# Mutating a nanobody against penicillinase repressor

A glycine interrupts the side chains along one helix of the target, a penicillinase repressor from Planctomycetia, leaving a shallow dip in its surface. The site studied here spans that helix and the neighbouring strands and loops.

Target sequence: MPEIDIDVTDTELSVLEILWAHPEGIAVREIVLKLYGRHEHSLHGGVKSFLDRLLEKGLVAVDKSGFAHRFSAVLDRQEFVGLQLKKMAESHFGGSLAPMLLSLVDQVKLSEKQRASIEKIIKNIKD

Starting nanobody, the binder: QVQLQESGGGLEQPGGSLRLSCATSGVTSNPPPLGWYRQAPGKQRELVATFVNGRRKVYADFVEGRFTISRDNAKNTVYLQMNGLRPEDTAVYYCHALIFNFLDFDLENYWGQGTQVTVSS

A model of the two together, with the target as the first chain:
Amino acid sequence: MPEIDIDVTDTELSVLEILWAHPEGIAVREIVLKLYGRHEHSLHGGVKSFLDRLLEKGLVAVDKSGFAHRFSAVLDRQEFVGLQLKKMAESHFGGSLAPMLLSLVDQVKLSEKQRASIEKIIKNIKD
Amino acid sequence: QVQLQESGGGLEQPGGSLRLSCATSGVTSNPPPLGWYRQAPGKQRELVATFVNGRRKVYADFVEGRFTISRDNAKNTVYLQMNGLRPEDTAVYYCHALIFNFLDFDLENYWGQGTQVTVSS
Repeated sequence: MPEIDIDVTDTELSVLEILWAHPEGIAVREIVLKLYGRHEHSLHGGVKSFLDRLLEKGLVAVDKSGFAHRFSAVLDRQEFVGLQLKKMAESHFGGSLAPMLLSLVDQVKLSEKQRASIEKIIKNIKD
Repeated sequence: QVQLQESGGGLEQPGGSLRLSCATSGVTSNPPPLGWYRQAPGKQRELVATFVNGRRKVYADFVEGRFTISRDNAKNTVYLQMNGLRPEDTAVYYCHALIFNFLDFDLENYWGQGTQVTVSS
């Protein structure tokens, strides 16, 4: 059974952001360029290490059929963020997304109309 | 509701071919990771080939170019063409989908019942 581990470092998330922008897959050389603005062989090993950790977490897949290995995200951004929100709700709100989201709404400066609209949407969320 | 039904397994000789089919239903408009895993007796289930988000095909190293994953969206079916079969390919082959449920924000694994592939030694 495939296991997905969404617990990522800031650097691993930066790599995922690049992969989400390239749904057809992207090679290590291009990832280095996008992360650092330049390509140096010394940076290649670091990026490969981030990709290896993301592979172990089930968040990245690799296509080894070409000269350069090409990497793709397994989940799209919306799916990943949804899992992060659920995990936060489990950790701090007893697994309930609605109380967590209402807590956020209370902390944001909203007009009465914006607040009412958002709270209606939140009430339709199933726990 | 998501349903996955495999077919096409059977007994083959080394070097032979089989084509596995997985009929899908209930899969939403964003194609999820959808593909094939296998499990030999006493071993862990392992990836064979899958589509991932963004239409990329991914193959396990042991495939060595012998298998091809494809799909027909009009028929809601994914295929695994298996050529150059070897005795070590003997396993139950499962269709698999990894689907995010937006109602409860959960990631769900869906499996078919499996189809047996046996390659004689």

Structures and outcomes were all computed, with each effect judged from a predicted interface and none measured. Residues are numbered sequentially along each chain, not by an antibody scheme. Each mutant was built on the best design so far and compared with it.

## 1. Arg56→Leu

Arg56 lay in the binder's CDR2. Its contacts were unknown, because the starting design could not be placed reliably on the target.

With Arg56→Leu, the predicted hold on the target became far tighter, and the mutation was kept. Leu56 rested against target Asp63. Arginine might seem the natural partner for an aspartate, but target Arg70 was also nearby, and a neutral side chain may have covered this patch without repelling it.

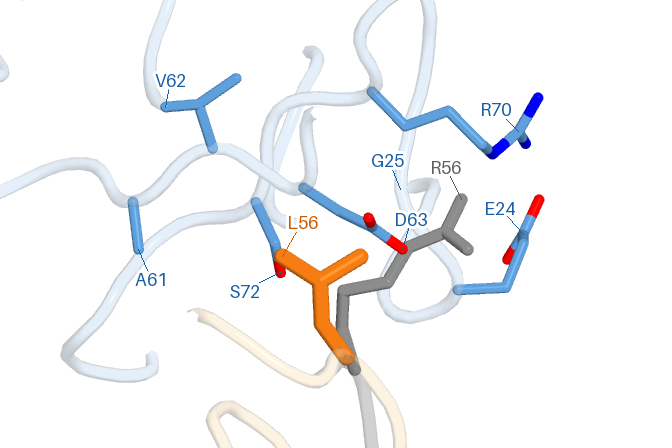
Arg56→Leu near target Asp63 and Arg70, with the old side chain gray, the new one orange and target residues blue. Throughout, dashed lines are the polar contacts of just the one model drawn; the text follows the consensus of the predictions, so the two can differ.

## 2. Pro33→Ala, Phe100→Ala, Leu107→Tyr

Pro33 in CDR1 grazed target Val74. In CDR3, Phe100 lay against target Glu79, Gly82 and Leu83, and Leu107 against target Ile4, Leu75 and Leu83.

The mutant was predicted to bind about as well and was not kept. Ala33 had no steady partner, and Ala100 reached only Glu79. Tyr107 lost Leu75 but hydrogen-bonded to the Ile4 backbone, while binder Pro32 gained target Val74 and Leu75. Gains may have offset losses.

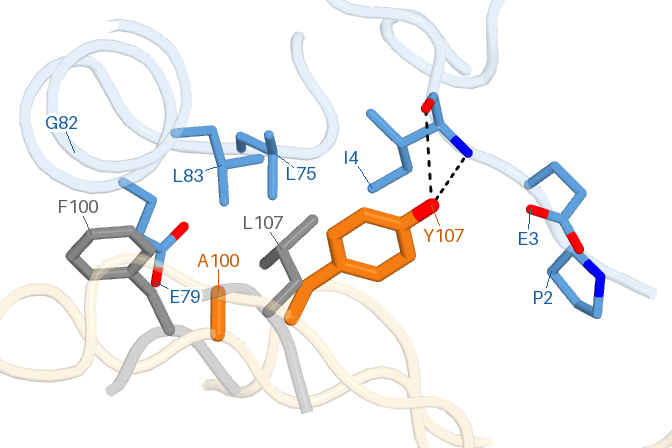
Leu107→Tyr and Phe100→Ala near target Ile4, Leu75, Glu79 and Leu83.

## 3. Phe102→Gly, Leu103→Met, Leu107→Ile

In CDR3, Phe102 touched target Gln78, Leu103 shared a backbone hydrogen bond with target Lys126, and Leu107 met target Ile4, Leu75 and Leu83.

Modelled binding deteriorated, and the mutant was dropped. Gly102 made no lasting contact, Met103 touched Lys126 without the hydrogen bond, and Ile107 missed Leu75. Lost packing and a floppier loop were both plausible causes.

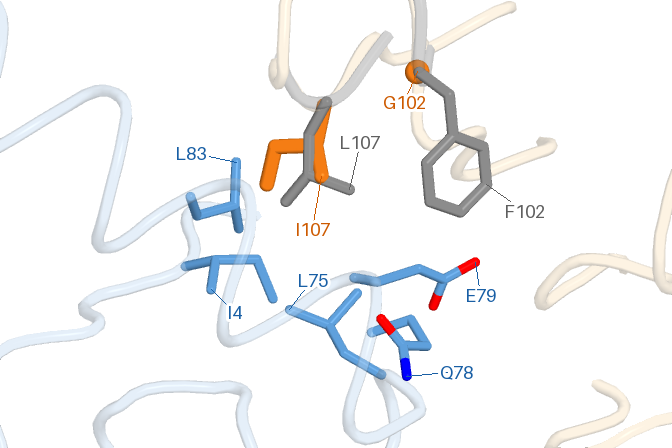
Leu107→Ile and Phe102→Gly near target Ile4, Leu75, Gln78 and Leu83.

## 4. Leu56→Lys, Leu107→Val, Asn109→Met

Binder Leu56 touched target Asp63, Leu107 occupied its hydrophobic patch, and Asn109 in CDR3 met target Met1.

The computed association was far weaker than in the best design so far, which stayed in place. No dependable arrangement of the complex emerged, so contacts could not explain the result. Added charge near target Arg70 and valine's shorter reach were possible causes.

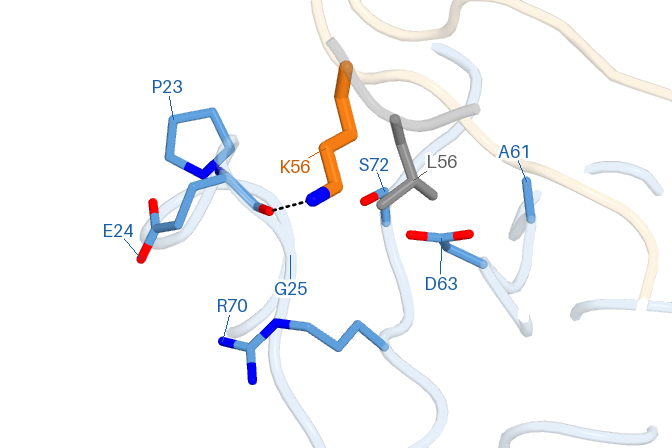
Leu56→Lys near target Glu24, Asp63 and Arg70.

## 5. Leu56→Arg, Val58→Ile, Phe105→Leu

In CDR2, Leu56 touched target Asp63, and Val58 brushed target Ala61 and Val62. Phe105 in CDR3 covered target Gly82, Leu85 and Leu97.

Predicted binding trailed that of the best design so far, and the mutant was discarded. Arg56 formed a salt bridge with Asp63 and a hydrogen bond to the target's Glu24 backbone, but approached the like charge of target Arg70. Ile58 sat more fully on the strand, while Leu105 lost Leu85. Repulsion or lost packing may have outweighed the new bonds.

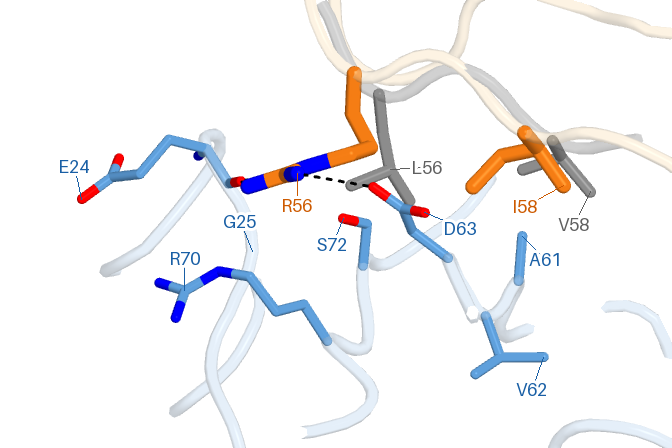
Leu56→Arg and Val58→Ile near target Glu24, Val62, Asp63 and Arg70.

## 6. Phe100→His, Leu103→Pro, Phe105→Tyr, Asn109→His

In CDR3, Phe100 and Phe105 both lay over target Gly82, Leu103 hydrogen-bonded to the backbone of target Lys126, and Asn109 touched target Met1.

The predicted grip was far looser, and the mutant was dropped. Its position on the target was uncertain. More polar rings may have suited the helix face poorly, and proline, which restricts the backbone and lacks an amide hydrogen, may have distorted the loop.

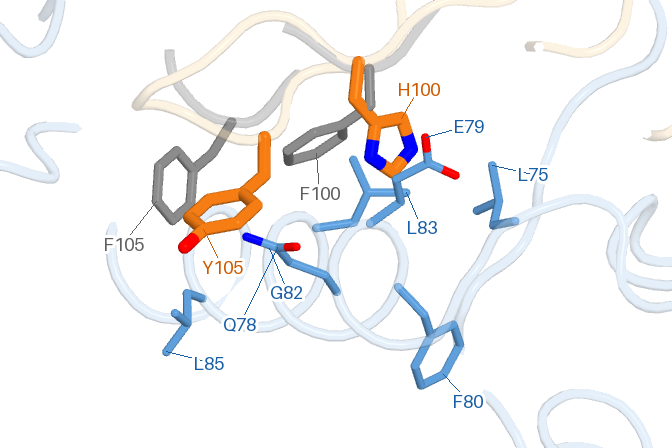
Phe105→Tyr and Phe100→His, laid onto the earlier design's pose, near target Glu79, Gly82, Leu83 and Leu85.

## 7. Arg55→Met

Arg55 in CDR2 leaned on Pro23 and Glu24 in a target loop.

Arg55→Met was predicted to make little difference to binding and was not kept. Methionine touched the same residues, suggesting that the positive charge contributed little here.

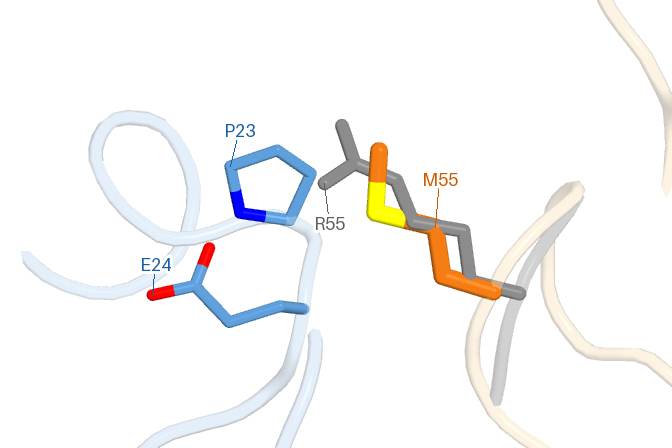
Arg55→Met beside target Pro23 and Glu24.

## 8. Pro33→Leu, Lys57→Thr, Phe102→Trp

Binder Pro33 and Lys57 only skimmed target Val74 and Asp63, respectively, while Phe102 touched target Gln78.

Modelled binding improved, and all three mutations were carried forward. Leu33 reached target Pro2 and Val74, Trp102 spread across Gln78 and Glu79, and Thr57 remained peripheral. Binder Pro32 also settled against target Val74, Leu75 and Glu79. Broader packing probably helped, although no mutation could be credited alone.

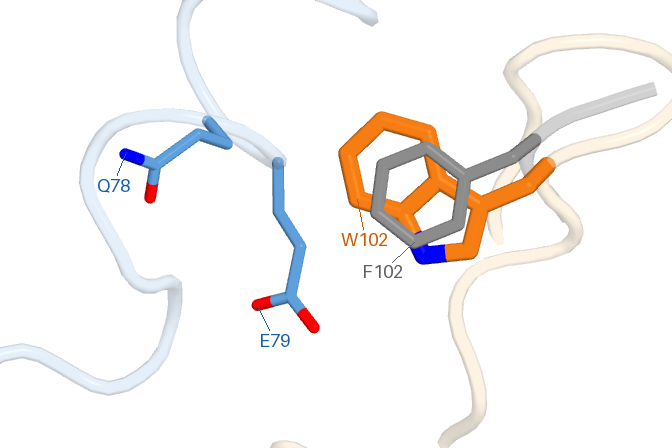
Phe102→Trp beside target Gln78 and Glu79.

## 9. Phe105→Ile

Binder Phe105 now contacted target Gly82, Lys86, Leu97 and Ile125.

The computed association was about as strong as before, so phenylalanine stayed. Ile105 gave up Leu97 and Ile125 but gained target Leu83 and a hydrogen bond from its own backbone to Lys86. The exchange seemed even, suggesting that a ring was not essential.

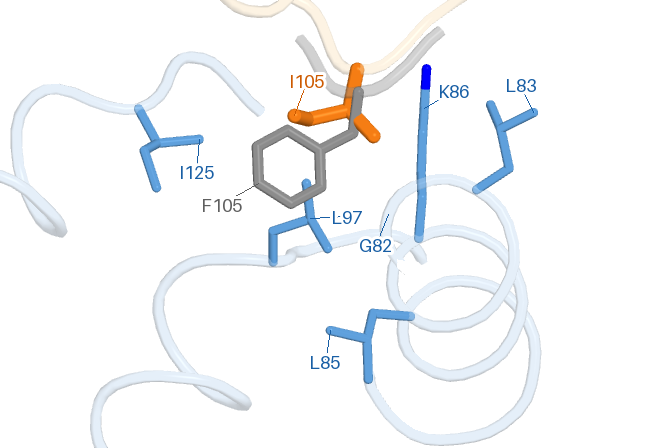
Phe105→Ile among target Gly82, Leu83, Lys86, Leu97 and Ile125.

## 10. Asp104→Tyr

Asp104 in CDR3 made only glancing contact with target Lys86 and Lys126.

Predicted binding resembled that of the best design so far, and the mutation was not kept. Tyr104 and binder Leu103 both rested against Lys126. Apparently neither the old charge nor the new packing mattered much.

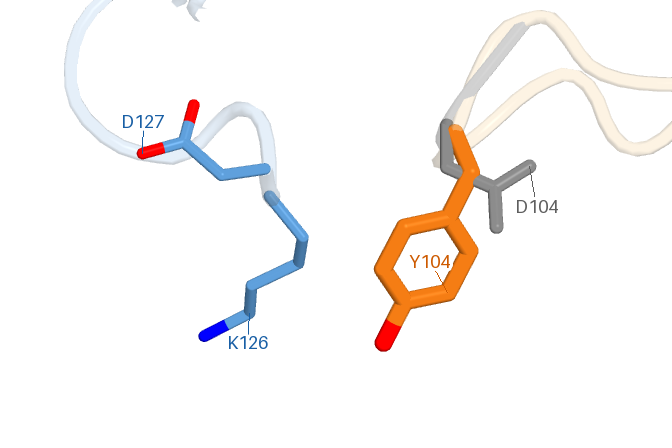
Asp104→Tyr near target Lys126 and Asp127.

## 11. Phe100→Tyr, Asp106→Asn, Leu107→Arg

In CDR3, Phe100 met target Glu79, Gly82 and Leu83, Asp106 grazed Leu83, and Leu107 met target Ile4, Leu75 and Leu83.

The predicted hold loosened greatly, and the mutant was discarded. No reliable complex was obtained. Putting a charged arginine into a hydrophobic patch was a plausible cause, but the other mutations may have contributed.

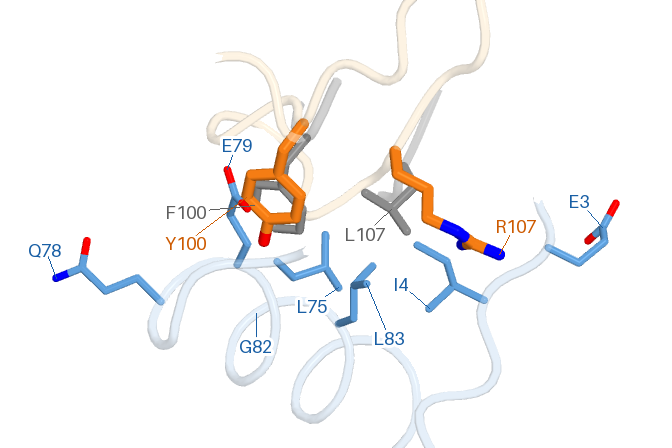
Phe100→Tyr and Leu107→Arg near target Ile4, Leu75, Gly82 and Leu83.

## 12. Leu56→Arg, Thr57→Lys, Val58→Thr, Trp102→Phe

Binder Leu56 touched target Asp63 and Ser72, while Thr57 and Val58 brushed the strand carrying Asp63. Trp102 covered target Gln78 and Glu79.

The mutant was expected to bind about equally well and was not adopted. Arg56 again paired with Asp63 close to target Arg70, and Lys57 stayed marginal. Phe102 only grazed Glu79, but Thr58 hydrogen-bonded to the backbone of target Val62. Arginine at 56 was therefore tolerable in some settings, perhaps compensated here by that bond.

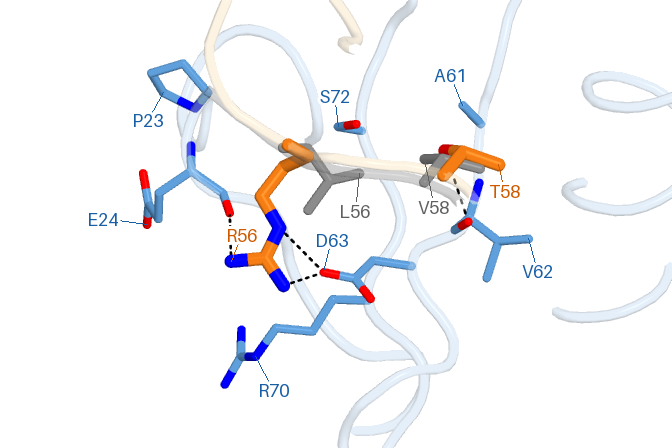
Leu56→Arg and Val58→Thr near target Val62, Asp63 and Arg70.

## 13. Leu56→Lys, Phe100→Asn, Asp104→Thr

Binder Leu56 lay on target Asp63 and Ser72, Phe100 spanned target Glu79, Gly82 and Leu83, and Asp104 skimmed target Lys86 and Lys126.

Modelled binding deteriorated sharply, and the mutant was dropped. Lys56 formed a salt bridge with Asp63 but sat near target Arg70. Asn100 retained only Glu79, and Thr104 hardly reached Lys86. Alanine at 100 had been tolerated in mutant 2, so asparagine's polarity or the lysine's charge may have mattered more than the missing ring.

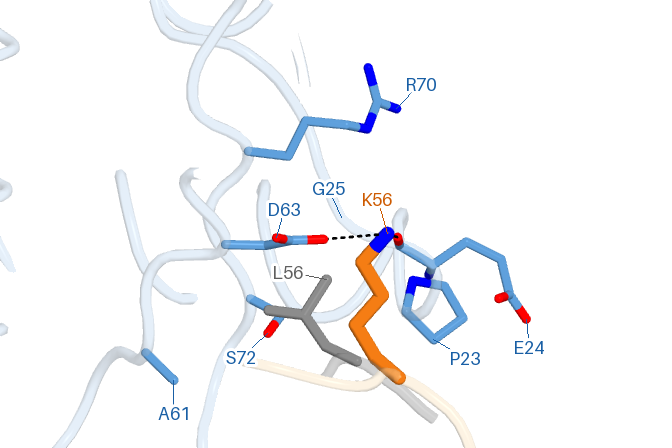
Leu56→Lys near target Glu24, Asp63, Arg70 and Ser72.

## 14. Pro32→Lys, Arg55→Ile, Asp104→Thr, Phe105→Ile

Pro32 in CDR1 rested on target Val74, Leu75 and Glu79, and binder Arg55 on target Pro23. In CDR3, Asp104 grazed target Lys86, while Phe105 contacted target Gly82, Lys86, Leu97 and Ile125.

The computed association was stronger, and all four mutations were kept. Lys32 preserved proline's contacts and added a salt bridge with Glu79, while Ile55 met target Glu24. The backbones of Thr104 and Ile105 hydrogen-bonded to Lys86. Binder Asn53 gained hydrogen bonds to the backbone of target Ala73 and Val74, and binder Thr57 gained one to target Asp63. Phe105→Ile alone had changed little, so the benefit probably came from the other mutations or their combination.

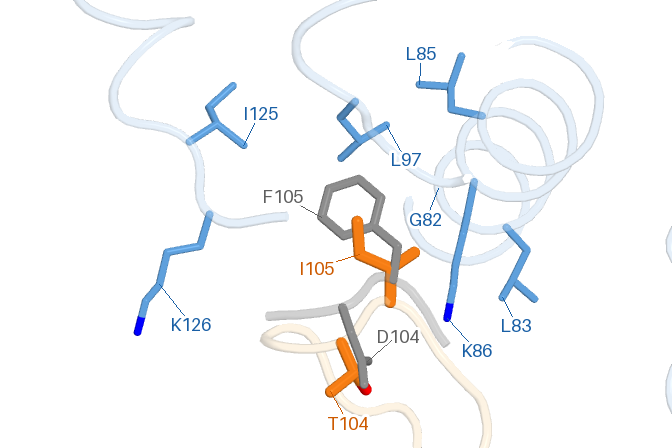
Phe105→Ile and Asp104→Thr near target Gly82, Leu83 and Lys86.

## 15. Lys32→Tyr, Val52→Tyr, Asn109→Leu

Binder Lys32 paired with target Glu79, Val52 in CDR2 sat against target Ala61 and Val74, and Asn109 brushed target Pro2.

Predicted binding fell far behind that of the best design so far, and the mutant was discarded. The complex could not be modelled with confidence. Tyrosine at 32 could not form the salt bridge, and at 52 it may have been too bulky.

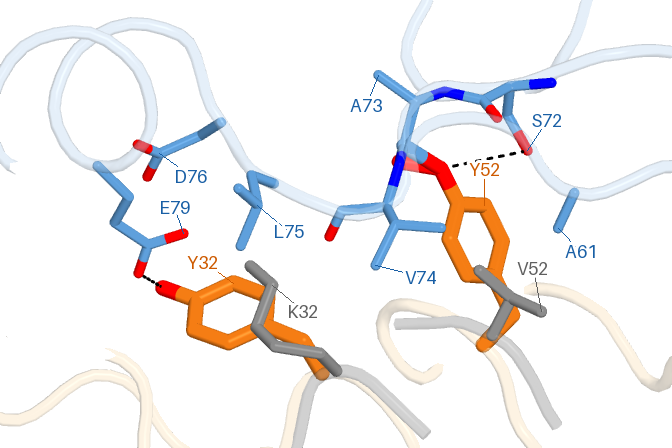
Lys32→Tyr and Val52→Tyr near target Ala61, Val74 and Glu79.

## 16. Leu56→Tyr

Binder Leu56 lay against target Asp63 and Ser72.

With Leu56→Tyr, the predicted hold was far looser, so leucine stayed. Tyr56 kept both contacts and added hydrogen bonds to the backbone of target Glu24 and Gly25. However, binder Val52 lost target Val74, Ile55 lost Glu24, and Thr57 lost its bond to Asp63. The ring may have displaced the rest of CDR2.

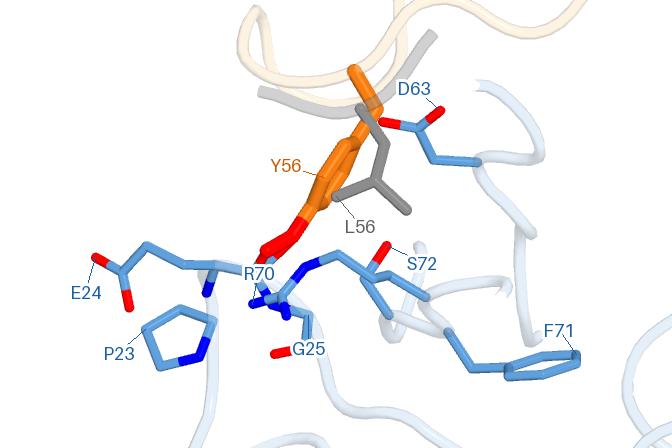
Leu56→Tyr near target Glu24, Gly25, Asp63 and Ser72.

## 17. Thr104→Ile

Binder Thr104 hydrogen-bonded to target Lys86 through its backbone.

Thr104→Ile left predicted binding essentially unchanged and was not kept. Ile104 made the same bond, as might be expected for a contact that did not involve the side chain.

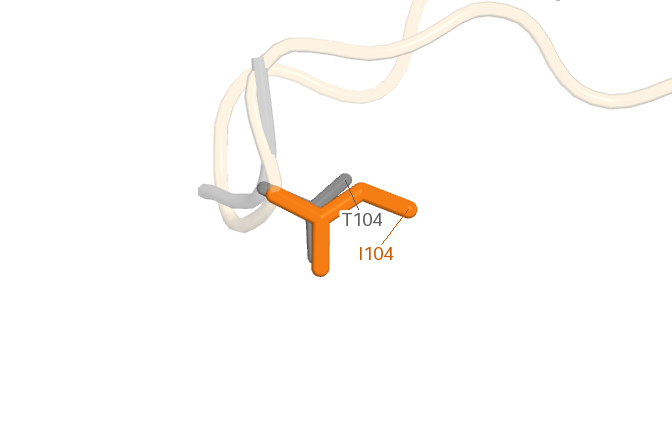
Thr104→Ile, with no target residue close enough to be drawn.

## 18. Val52→Trp, Asn53→Asp, Ile55→Lys, Thr57→Asn

In CDR2, Val52 touched target Ala61 and Val74, and Ile55 touched target Glu24. Asn53 hydrogen-bonded to the backbone of target Ala73 and Val74, and Thr57 to target Asp63.

Modelled binding deteriorated greatly, and the mutant was dropped. Trp52 gained contact with Ala73, but Asp53 and Lys55 had no steady partners, and Asn57 only grazed Asp63. Tryptophan may have crowded the loop, and aspartate lacks asparagine's side-chain hydrogen-bond donor.

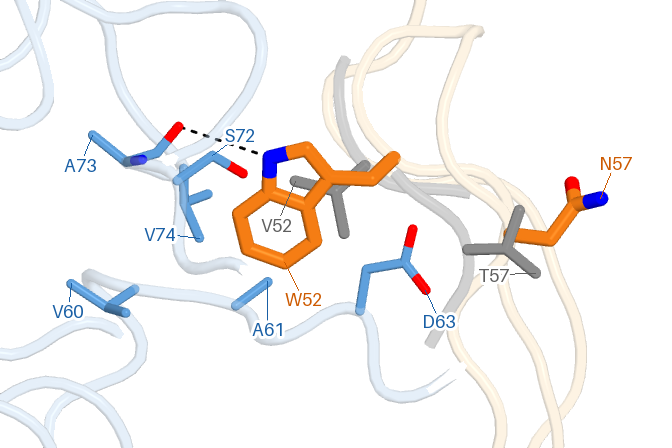
Val52→Trp and Thr57→Asn near target Ala61, Asp63, Ala73 and Val74.

## The final design

Mutant 14 was the best overall, with a confidently modelled interface and far better predicted binding than the start. It carried Pro32→Lys, Pro33→Leu, Arg55→Ile, Arg56→Leu, Lys57→Thr, Phe102→Trp, Asp104→Thr and Phe105→Ile.

Final sequence: QVQLQESGGGLEQPGGSLRLSCATSGVTSNPKLLGWYRQAPGKQRELVATFVNGILTVYADFVEGRFTISRDNAKNTVYLQMNGLRPEDTAVYYCHALIFNWLTIDLENYWGQGTQVTVSS

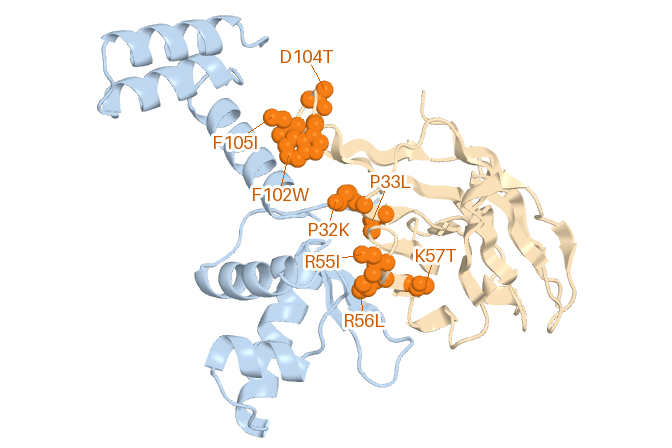
The whole final complex, with the target pale blue, the binder pale orange and side chains that differ from the start as orange spheres.

## What this target wants

The clearest preference in the predictions was for a medium-sized, neutral side chain at binder position 56, against target Asp63 and Ser72. Leucine there was the only mutation to help on its own. Around it, the predictions favored a compact Val52 and an Asn53 able to bond to the target backbone.

Along the target helix, they favored hydrophobic side chains at binder positions 100 and 105, tryptophan at 102, and leucine at 107 against target Ile4, Leu75 and Leu83. In the final model, binder Lys32 paired with target Glu79 and binder Asp106 with target Lys86. The binder's framework also contributed, with Tyr37 and Trp111 against the target's N-terminus and Asp61 paired with target Lys64. Positions 55 and 104 tolerated varied side chains.

The predictions argued against tyrosine at 56 and, less consistently, positive charge there. They also disfavored large rings at 52, polar replacements at 100 and arginine at 107, although these were only tried alongside other mutations. Extra hydrogen bonds and salt bridges were no guarantee of better predicted binding, especially when neighbouring residues lost their contacts.